The target is ADP-ribosylation factor 1-like from Haliotis, a member of the small GTPase family. The site spans a helix bearing tyrosines and leucines, the glycine-rich loop leading into it, and neighbouring strands and loops.

Target sequence: MGAGCSSDNNVIRASTASLQDNETTPFKILILGPSNAGKTYLLYSWLLEVKGVHSTKPTEEFNVETVESKSGDKFTVWDLSGALRHHRKRKFYEGTQGIVFVYDASTDSKPAKDDLQLLLEERFVQDVPLMIVANQLKEHDTPSEEDLLNNLGVKQDLVNRHWCLTRVRLKSQQDIDGAICDLQRLVTK

The starting design, a 67-residue minibinder: GKRRRARLSEETRRELRELFKDLLERKGIKDSGEREELIEEFDELLDEHFSNTSDAFEFIRRILKRH

Folding the sequences together gives this model.
């Protein structure tokens, strides 16, 4: 049940999906966000902390890995290139159970704002839990969560969604571990 | 023939290289010569047509275990 995460506010219960499968069926996760935002760094930092699984054939459009959490949950994680045009991303939305949107909070928010706005307009993923990862490549002058959401211009779009925002310094394994716990909690509850 | 040369995107290589550099620093490998040699070897591994991310992980795990 949420191993490696705080369990202070939510009672974790077995999902009915586990009753339908002999073993765990991997949760499908998309990692989205502008180019060079730290998406691949985050994914492979996660893989180094958990049991690594066989890598599929890479392409210029995506990386895909299957990871097993400490709790035994399996995630198939699709790390989509930031250069991929919006309409080309749509084929990856089907069956997605969690979205991780990574952006560089230390630079101009415009690219992240544009990408996130298009994502929030997609009806096929309207009910998919969304974790926003604010990557803090530079440590000083980090805005508050409220300022981050205001800069992204998405507070109203998030009101009726299942979401969280996580601040991460990618050089901090503690921050990465926290983000992984937030994702597991967001997707499995 | 160019499929062998398009295995990993430039974006992926840059981010994995940065991850490896940070892991070396976290592990305490600070000698500039040793760091440069390890980074160059890692880059060569990432550039091979038939390599995948599993090879990169095995290299990283071996370095982290040894040091």
């Amino acid at each position: 049940m949420g191993a490696g995460c705080s369990s202070d506010n939510n009672v974790i219960r077995a999902s009915t999906a586990s009753l339908q499968d002999n073993e765990t069926t991997p949760f499908k996760i998309l990692i989205l966000g502008p180019s060079n935002a730290g998406k691949t760094y985050l994914l492979y930092s996660w893989l180094l902390e958990v049991k690594g699984v066989h890598s599929t054939k890479p392409t210029e459009e995506f990386n895909v890995e299957t990871v097993e959490s400490k709790s035994g949950d399996k995630f198939t994680v699709w790390d989509l290139s930031g250069a991929l045009r919006h309409h080309r991303k749509r084929k990856f939305y089907e069956g997605t159970q969690g979205i991780v949107f990574v952006y560089d909070a230390s630079t101009d928010s415009k690219p992240a704002k544009d990408d996130l706005q298009l994502l929030l307009e997609e009806r096929f993923v309207q009910d998919v839990p969304l974790m926003i990862v604010a990557n803090q490549l530079k440590e000083h002058d980090t805005p508050s969560e409220e300022d981050l959401l205001n800069n992204l211009g998405v507070k109203q779009d998030l009101v009726n969604r299942h979401w969280c925002l996580t601040r991460v310094r990618l050089k901090s394994q503690q921050d990465i571990d926290g983000a992984i716990c937030d994702l597991q909690r967001l997707v499995t509850k | 023939g160019k499929r062998r040369r398009a295995r990993l995107s430039e974006e992926t290589r840059r981010e994995l290289r940065e991850l490896f550099k940070d892991l070396l620093e976290r592990k305490g490998i600070k000698d500039s010569g040793e760091r440069e040699e390890l980074i160059e070897e890692f880059d060569e591994l990432l550039d091979e047509h038939f390599s995948n991310t599993s090879d990169a992980f095995e290299f990283i795990r071996r370095i982290l275990k040894r040091h």

All structures and outcomes here are computed predictions, and none comes from an experiment. Each variant mutates the binder and is compared with the template, the best design so far.

Variant 1 changes glutamate 15 to alanine, leucine 16 to methionine and leucine 19 to isoleucine, all in helix 1. The glutamate hydrogen-bonds to the backbone of target Lys39, Thr40 and Tyr41, while the leucines cover Thr40, Tyr41 and Tyr44. The predicted grip loosens sharply. No reliable pose emerges, and the three mutations cannot be judged separately.

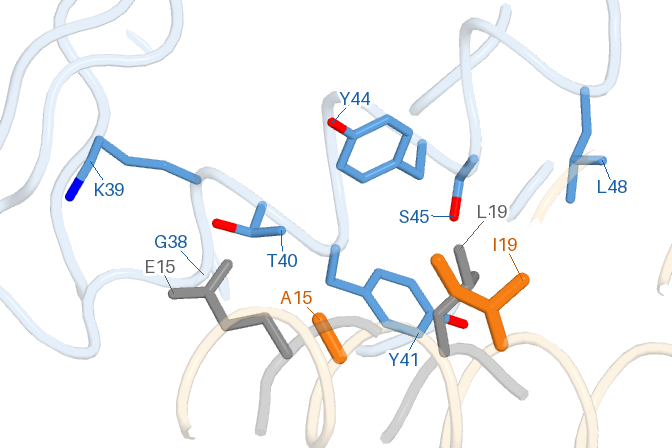
Glutamate 15 to alanine and leucine 19 to isoleucine, with old side chains gray, new ones orange, and target residues including Thr40, Tyr41 and Tyr44 blue. Here and below, any dashes link polar atoms that lie close in one sampled model; the text goes by what most predictions agree on, which may be fewer bonds.

Variant 2 changes arginine 7 to methionine and arginine 26 to phenylalanine. The first, in a loop, grazes target Pro58 and Thr59; the second hydrogen-bonds to Tyr41, Gln173 and the Lys171 backbone. With both installed, the binder is predicted to be inferior. Neither replacement makes steady contact, and the pose shifts, bringing binder Glu11 near the like-charged target Asp79. Lost hydrogen bonds may contribute.

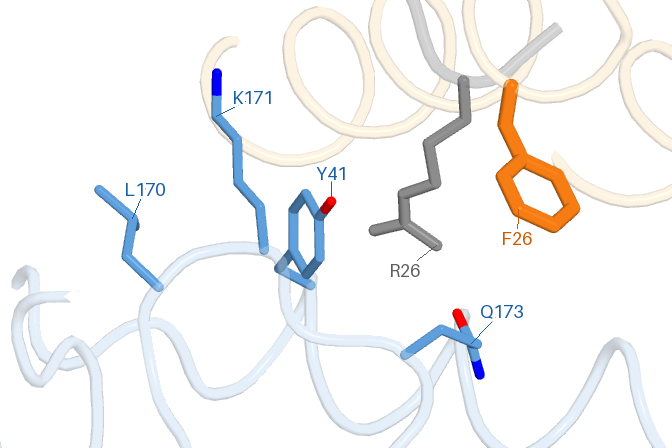
Arginine 26 to phenylalanine beside target Tyr41, Lys171 and Gln173.

Variant 3 changes glutamate 15 to leucine and leucine 16 to histidine, where both originals touch target Thr40. One would expect far weaker binding than the template's. The binder finds no definite placement, plausibly because a leucine side chain cannot accept hydrogen bonds, though the histidine may also matter.

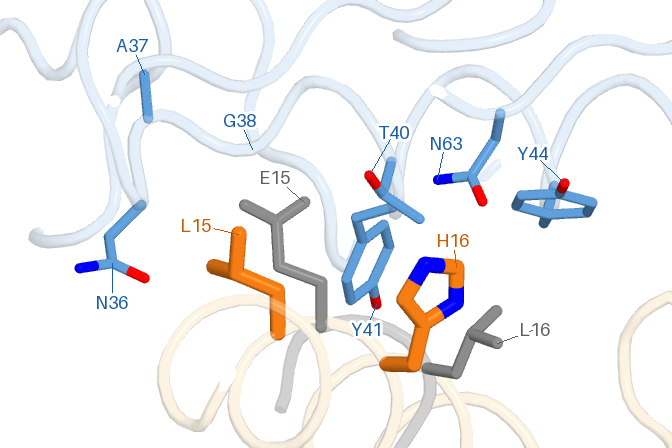
Glutamate 15 to leucine and leucine 16 to histidine, overlaid on the template's pose near target Thr40 and Tyr44.

Variant 4 changes alanine 6 to lysine, at a loop position with no steady contact, and glutamate 15 to arginine, facing the target backbone. The model says the interface weakens greatly, leaving no dependable pose. Backbone amides at the start of a helix favor negative charge, so arginine is probably a poor match.

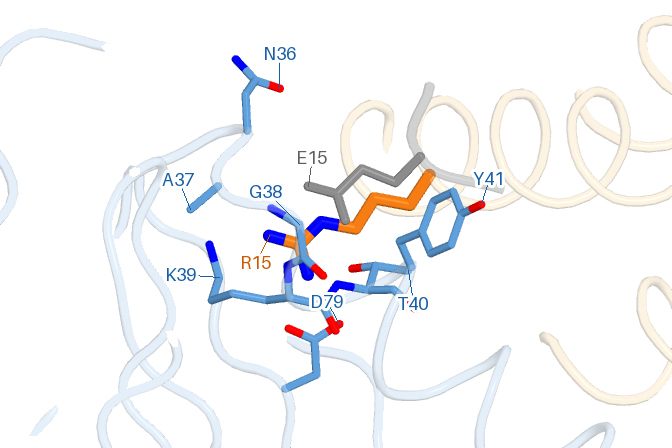
Glutamate 15 to arginine, overlaid on the template's pose near target Gly38 through Tyr41.

Variant 5 changes aspartate 22 to glycine, leucine 23 to phenylalanine and arginine 26 to threonine. The aspartate and arginine engage target Tyr41 and Lys171, and the leucine rests against Leu48. The computed grip loosens greatly, and the pose is unresolved. Lost polar contacts, added bulk or glycine's helix-weakening flexibility could each be responsible.

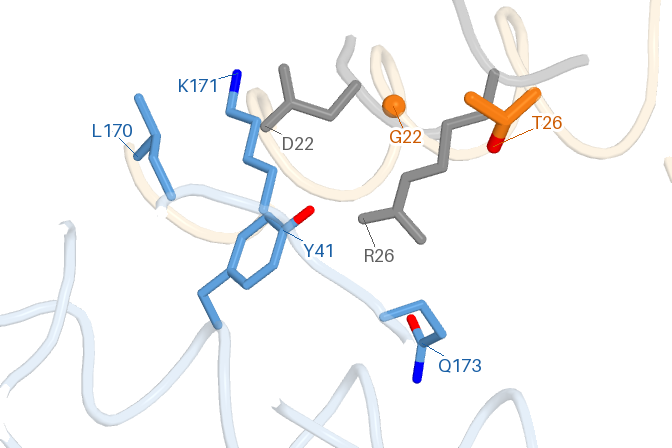
Aspartate 22 to glycine and arginine 26 to threonine near target Tyr41 and Lys171.

Variant 6 changes leucine 19 to lysine and arginine 61 to histidine. The leucine lies against target Tyr41 and Tyr44; the arginine, in helix 3, hydrogen-bonds to the backbone of Leu47 and Val50. With these installed, the modelled binder is far inferior and has no clear pose. Burying a charge against the tyrosines is one likely cost.

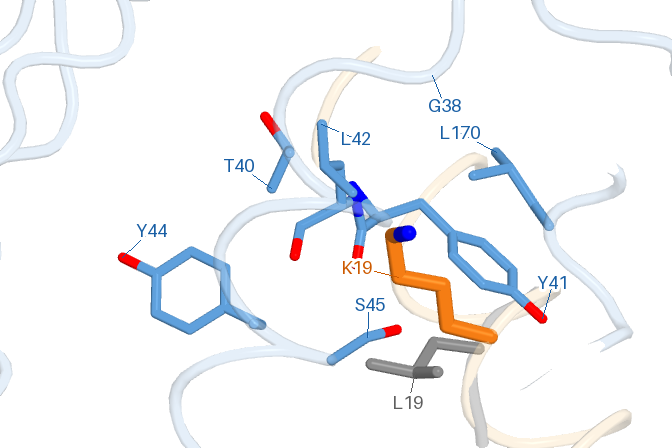
Leucine 19 to lysine, overlaid on the template's pose near target Tyr41 and Tyr44.

Variant 7 changes glutamate 15 to phenylalanine and isoleucine 60 to phenylalanine. The glutamate meets target Gly38 through Tyr41, and the isoleucine touches Leu48. One would expect much weaker binding. No trustworthy pose results; an aromatic ring seems ill suited to the backbone amides, although crowding at binder position 60 is also possible.

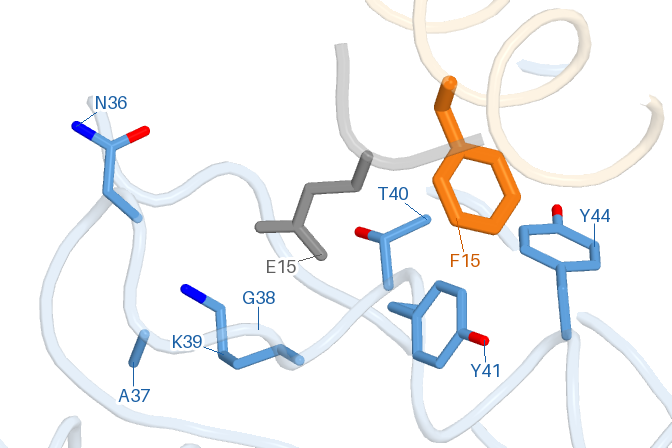
Glutamate 15 to phenylalanine beside target Gly38, Lys39 and Thr40.

Variant 8 changes arginine 14 to glutamine and leucine 19 to alanine. The arginine hydrogen-bonds to target Asn36, and the leucine covers Tyr41 and Tyr44. The model says the interface weakens severely. Placement is uncertain, perhaps because alanine leaves the tyrosines uncovered or glutamine falls short of the asparagine.

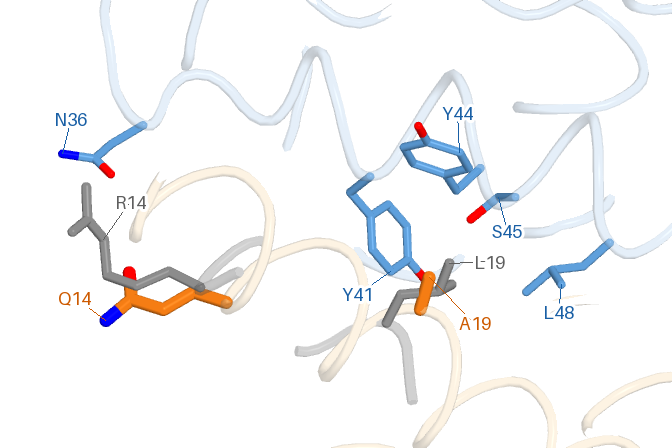
Leucine 19 to alanine and arginine 14 to glutamine with target Asn36, Tyr41 and Tyr44.

Variant 9 changes arginine 5 to phenylalanine, glutamate 18 to glutamine and glutamate 58 to glutamine. Only binder Glu18, in helix 1, has a steady partner, target Tyr41. The predicted grip tightens, and this becomes the template. Binder Gln18 keeps that contact and the other two gain none, so the contacts do not explain the improvement.

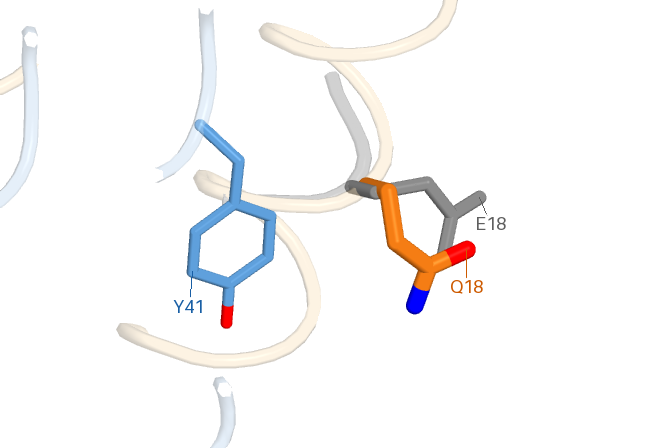
Glutamate 18 to glutamine beside target Tyr41.

Variant 10 changes leucine 8 to isoleucine and threonine 12 to serine. The loop leucine touches target Pro58, and the threonine, in helix 1, hydrogen-bonds to Asn63. With both installed, the binder is predicted to be superior, and they carry forward. Binder Ile8 has no steady contact, but Ser12 bonds to both target Thr40 and Asn63. Binder Thr53 also switches a hydrogen bond from target Glu65 to Asn63. The smaller serine may fit this polar spot better, though its effect is not isolated.

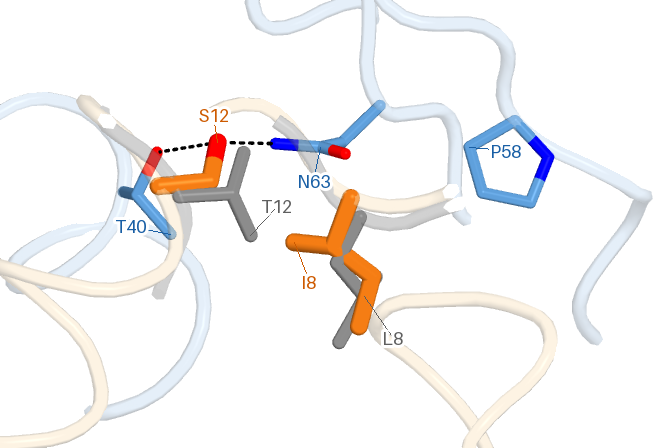
Threonine 12 to serine and leucine 8 to isoleucine with target Thr40, Pro58 and Asn63.

Variant 11 changes phenylalanine 57 to arginine and leucine 64 to glutamine in helix 3. The ring covers target Tyr44, Leu47 and Leu48, while the leucine just brushes Leu48. One would expect far weaker binding. No convincing pose remains, probably because polar side chains suit this hydrophobic patch poorly.

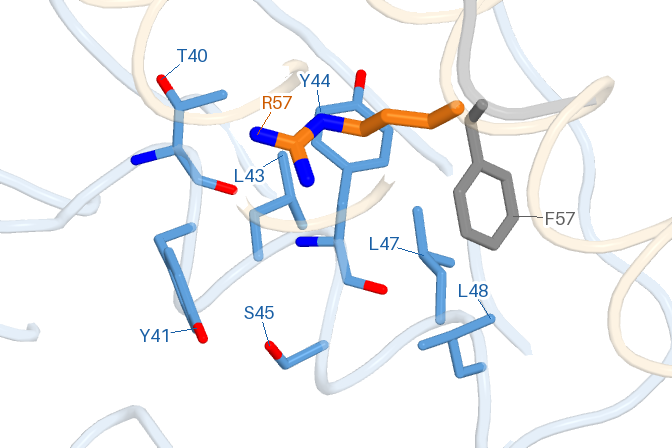
Phenylalanine 57 to arginine, overlaid on the template's pose near target Tyr44, Leu47 and Leu48.

Variant 12 changes glutamate 15 to arginine and serine 54 to tyrosine. In this template the glutamate hydrogen-bonds to the target backbone from Gly38 to Tyr41, and the serine to Ser55 and Glu65. The model says the interface weakens drastically. The pose is undefined, as in every variant lacking binder Glu15, which suggests the carboxylate is an anchor.

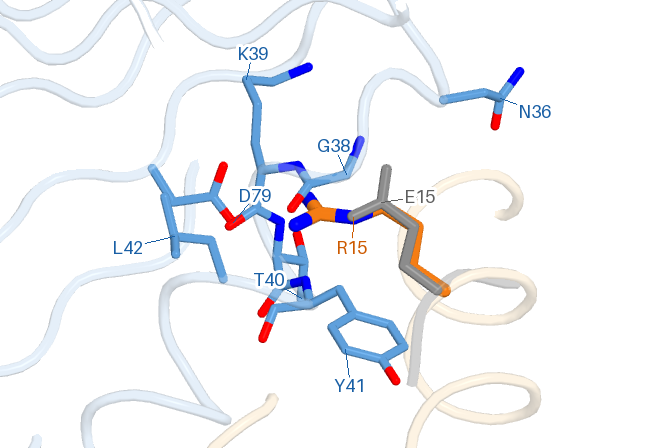
Glutamate 15 to arginine, overlaid on the template's pose near target Lys39, Thr40 and Asp79.

Variant 13 changes arginine 7 to phenylalanine and threonine 53 to alanine. The arginine skims target Thr59 and Glu60; the threonine, in helix 3, hydrogen-bonds to Tyr44 and Asn63. The computed grip tightens, making this the template. Binder Phe7 now lies against target Pro58 and Thr59, and binder Ala53 still touches target Tyr44 and Asn63 without hydrogen bonds. A ring against proline is a plausible gain, but either mutation could be responsible.

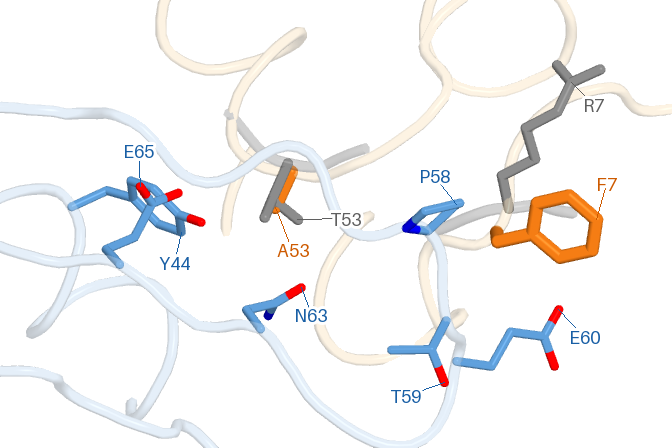
Threonine 53 to alanine and arginine 7 to phenylalanine with target Tyr44, Pro58, Thr59 and Asn63.

Variant 14 changes phenylalanine 57 to isoleucine and arginine 61 to methionine. The ring spans target Tyr44, Leu47, Leu48 and Val53, a patch the arginine now only grazes. With these installed, the predicted binder is far inferior. Binder Met61 reaches target Leu48, but the isoleucine misses Leu47 and Val53, suggesting that hydrophobicity without the ring's breadth is insufficient.

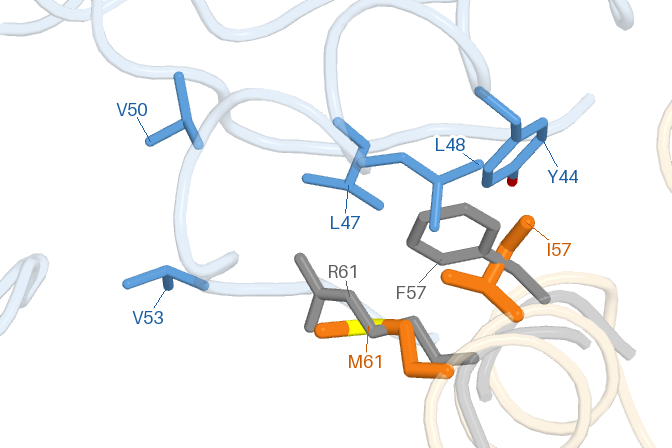
Phenylalanine 57 to isoleucine and arginine 61 to methionine near target Tyr44, Leu47, Leu48 and Val53.

Variant 15 changes leucine 19 to valine and serine 51 to alanine. The leucine bridges target Tyr41 and Tyr44, and the loop serine lightly touches Pro58. One would expect much weaker binding. The alanine keeps its faint contact, but the valine reaches only Tyr41, and binder Glu11 loses target Ser81. Valine is probably too short to bridge both rings.

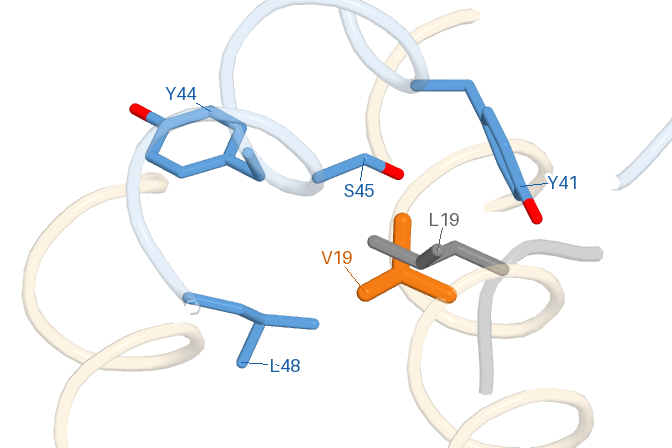
Leucine 19 to valine beside target Tyr41 and Tyr44.

Variant 16 changes glutamate 11 to aspartate and glutamate 40 to arginine. Binder Glu11, in helix 1, forms a salt bridge with target Lys39, hydrogen-bonds to Ser81 and the Gly82 backbone, and touches Ser35. Binder Glu40, in helix 2, has no steady contact. The model says the interface stays about as strong. The shorter aspartate keeps only target Ser35, where a new hydrogen bond may offset the losses.

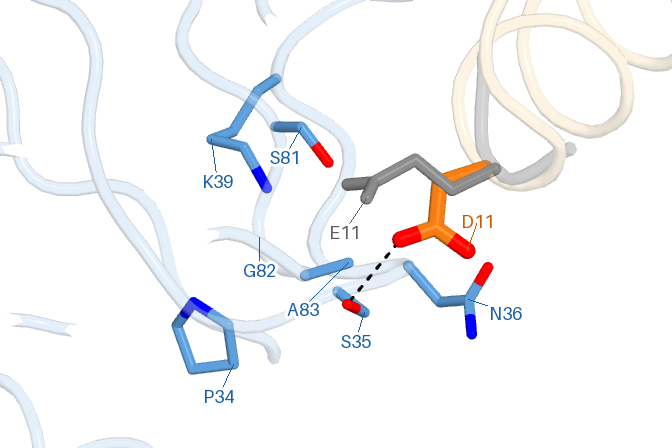
Glutamate 11 to aspartate among target Ser35, Lys39, Ser81 and Gly82.

Variant 17 changes glutamate 11 to aspartate, again at the salt bridge to target Lys39, and isoleucine 60 to arginine, where the template has no steady target contact. The predicted grip loosens sharply, with no settled pose. Since the aspartate is tolerated in variant 16, suspicion falls on the arginine, which may disturb the binder's own helix packing.

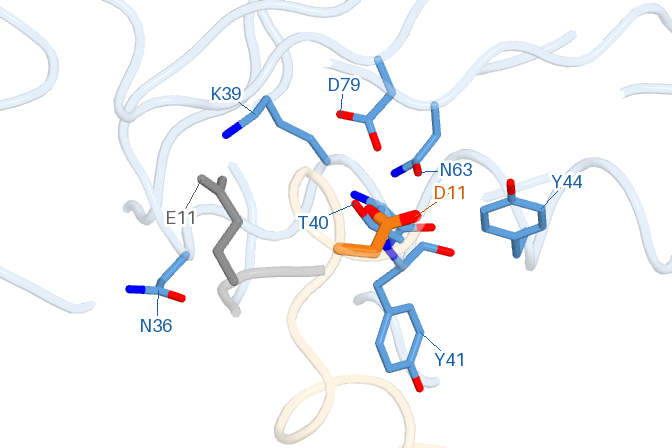
Glutamate 11 to aspartate, overlaid on the template's pose near target Asn36, Lys39 and Asp79.

Variant 18 changes glutamate 11 to aspartate, serine 51 to alanine and arginine 61 to lysine. The glutamate engages target Lys39 and Ser81, while the other two make only glancing contacts. With all three installed, the binder is predicted to be roughly equivalent, and the template stays. The aspartate merely touches target Ser35, without a hydrogen bond, so the glutamate's polar contacts appear dispensable.

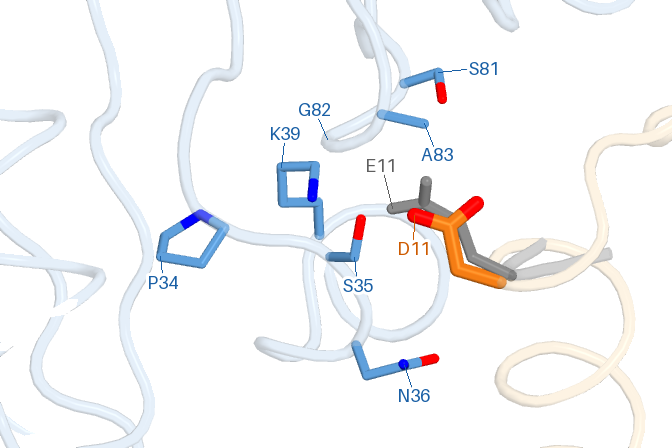
Glutamate 11 to aspartate near target Ser35, Lys39 and Ser81.

The best design is variant 13, which has a confidently modelled interface and is predicted to bind far better than the start. It carries arginine 5 to phenylalanine, arginine 7 to phenylalanine, leucine 8 to isoleucine, threonine 12 to serine, glutamate 18 to glutamine, threonine 53 to alanine and glutamate 58 to glutamine.

Final sequence: GKRRFAFISEESRRELRQLFKDLLERKGIKDSGEREELIEEFDELLDEHFSNASDAFQFIRRILKRH

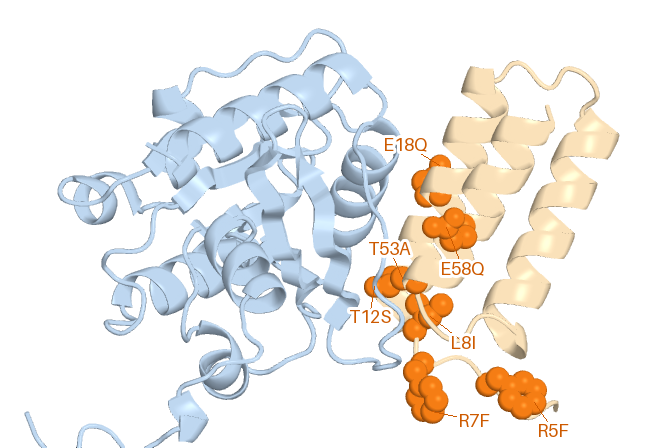
The final complex, with the target pale blue, the binder pale orange and side chains that differ from the start as orange spheres.

The predictions favor a binder built around Glu15, Leu19 and Phe57, although every variant combines mutations and individual roles are inferred. Position 15 wants a carboxylate facing the backbone amides of target Gly38 through Tyr41. Position 19 wants leucine's reach across target Tyr41 and Tyr44, and position 57 a broad aromatic ring over target Tyr44, Leu47, Leu48 and Val53. Binder Asp22 and Arg26 appear worth keeping as polar partners for target Tyr41 and Lys171.

Around that core, the favored designs have a ring at binder position 7, a small hydroxyl side chain at 12 and a small residue at 53, while 11 accepts either acid. The predictions argue against replacing binder Glu15, shrinking or charging positions 19 and 57, and placing arginine at 60.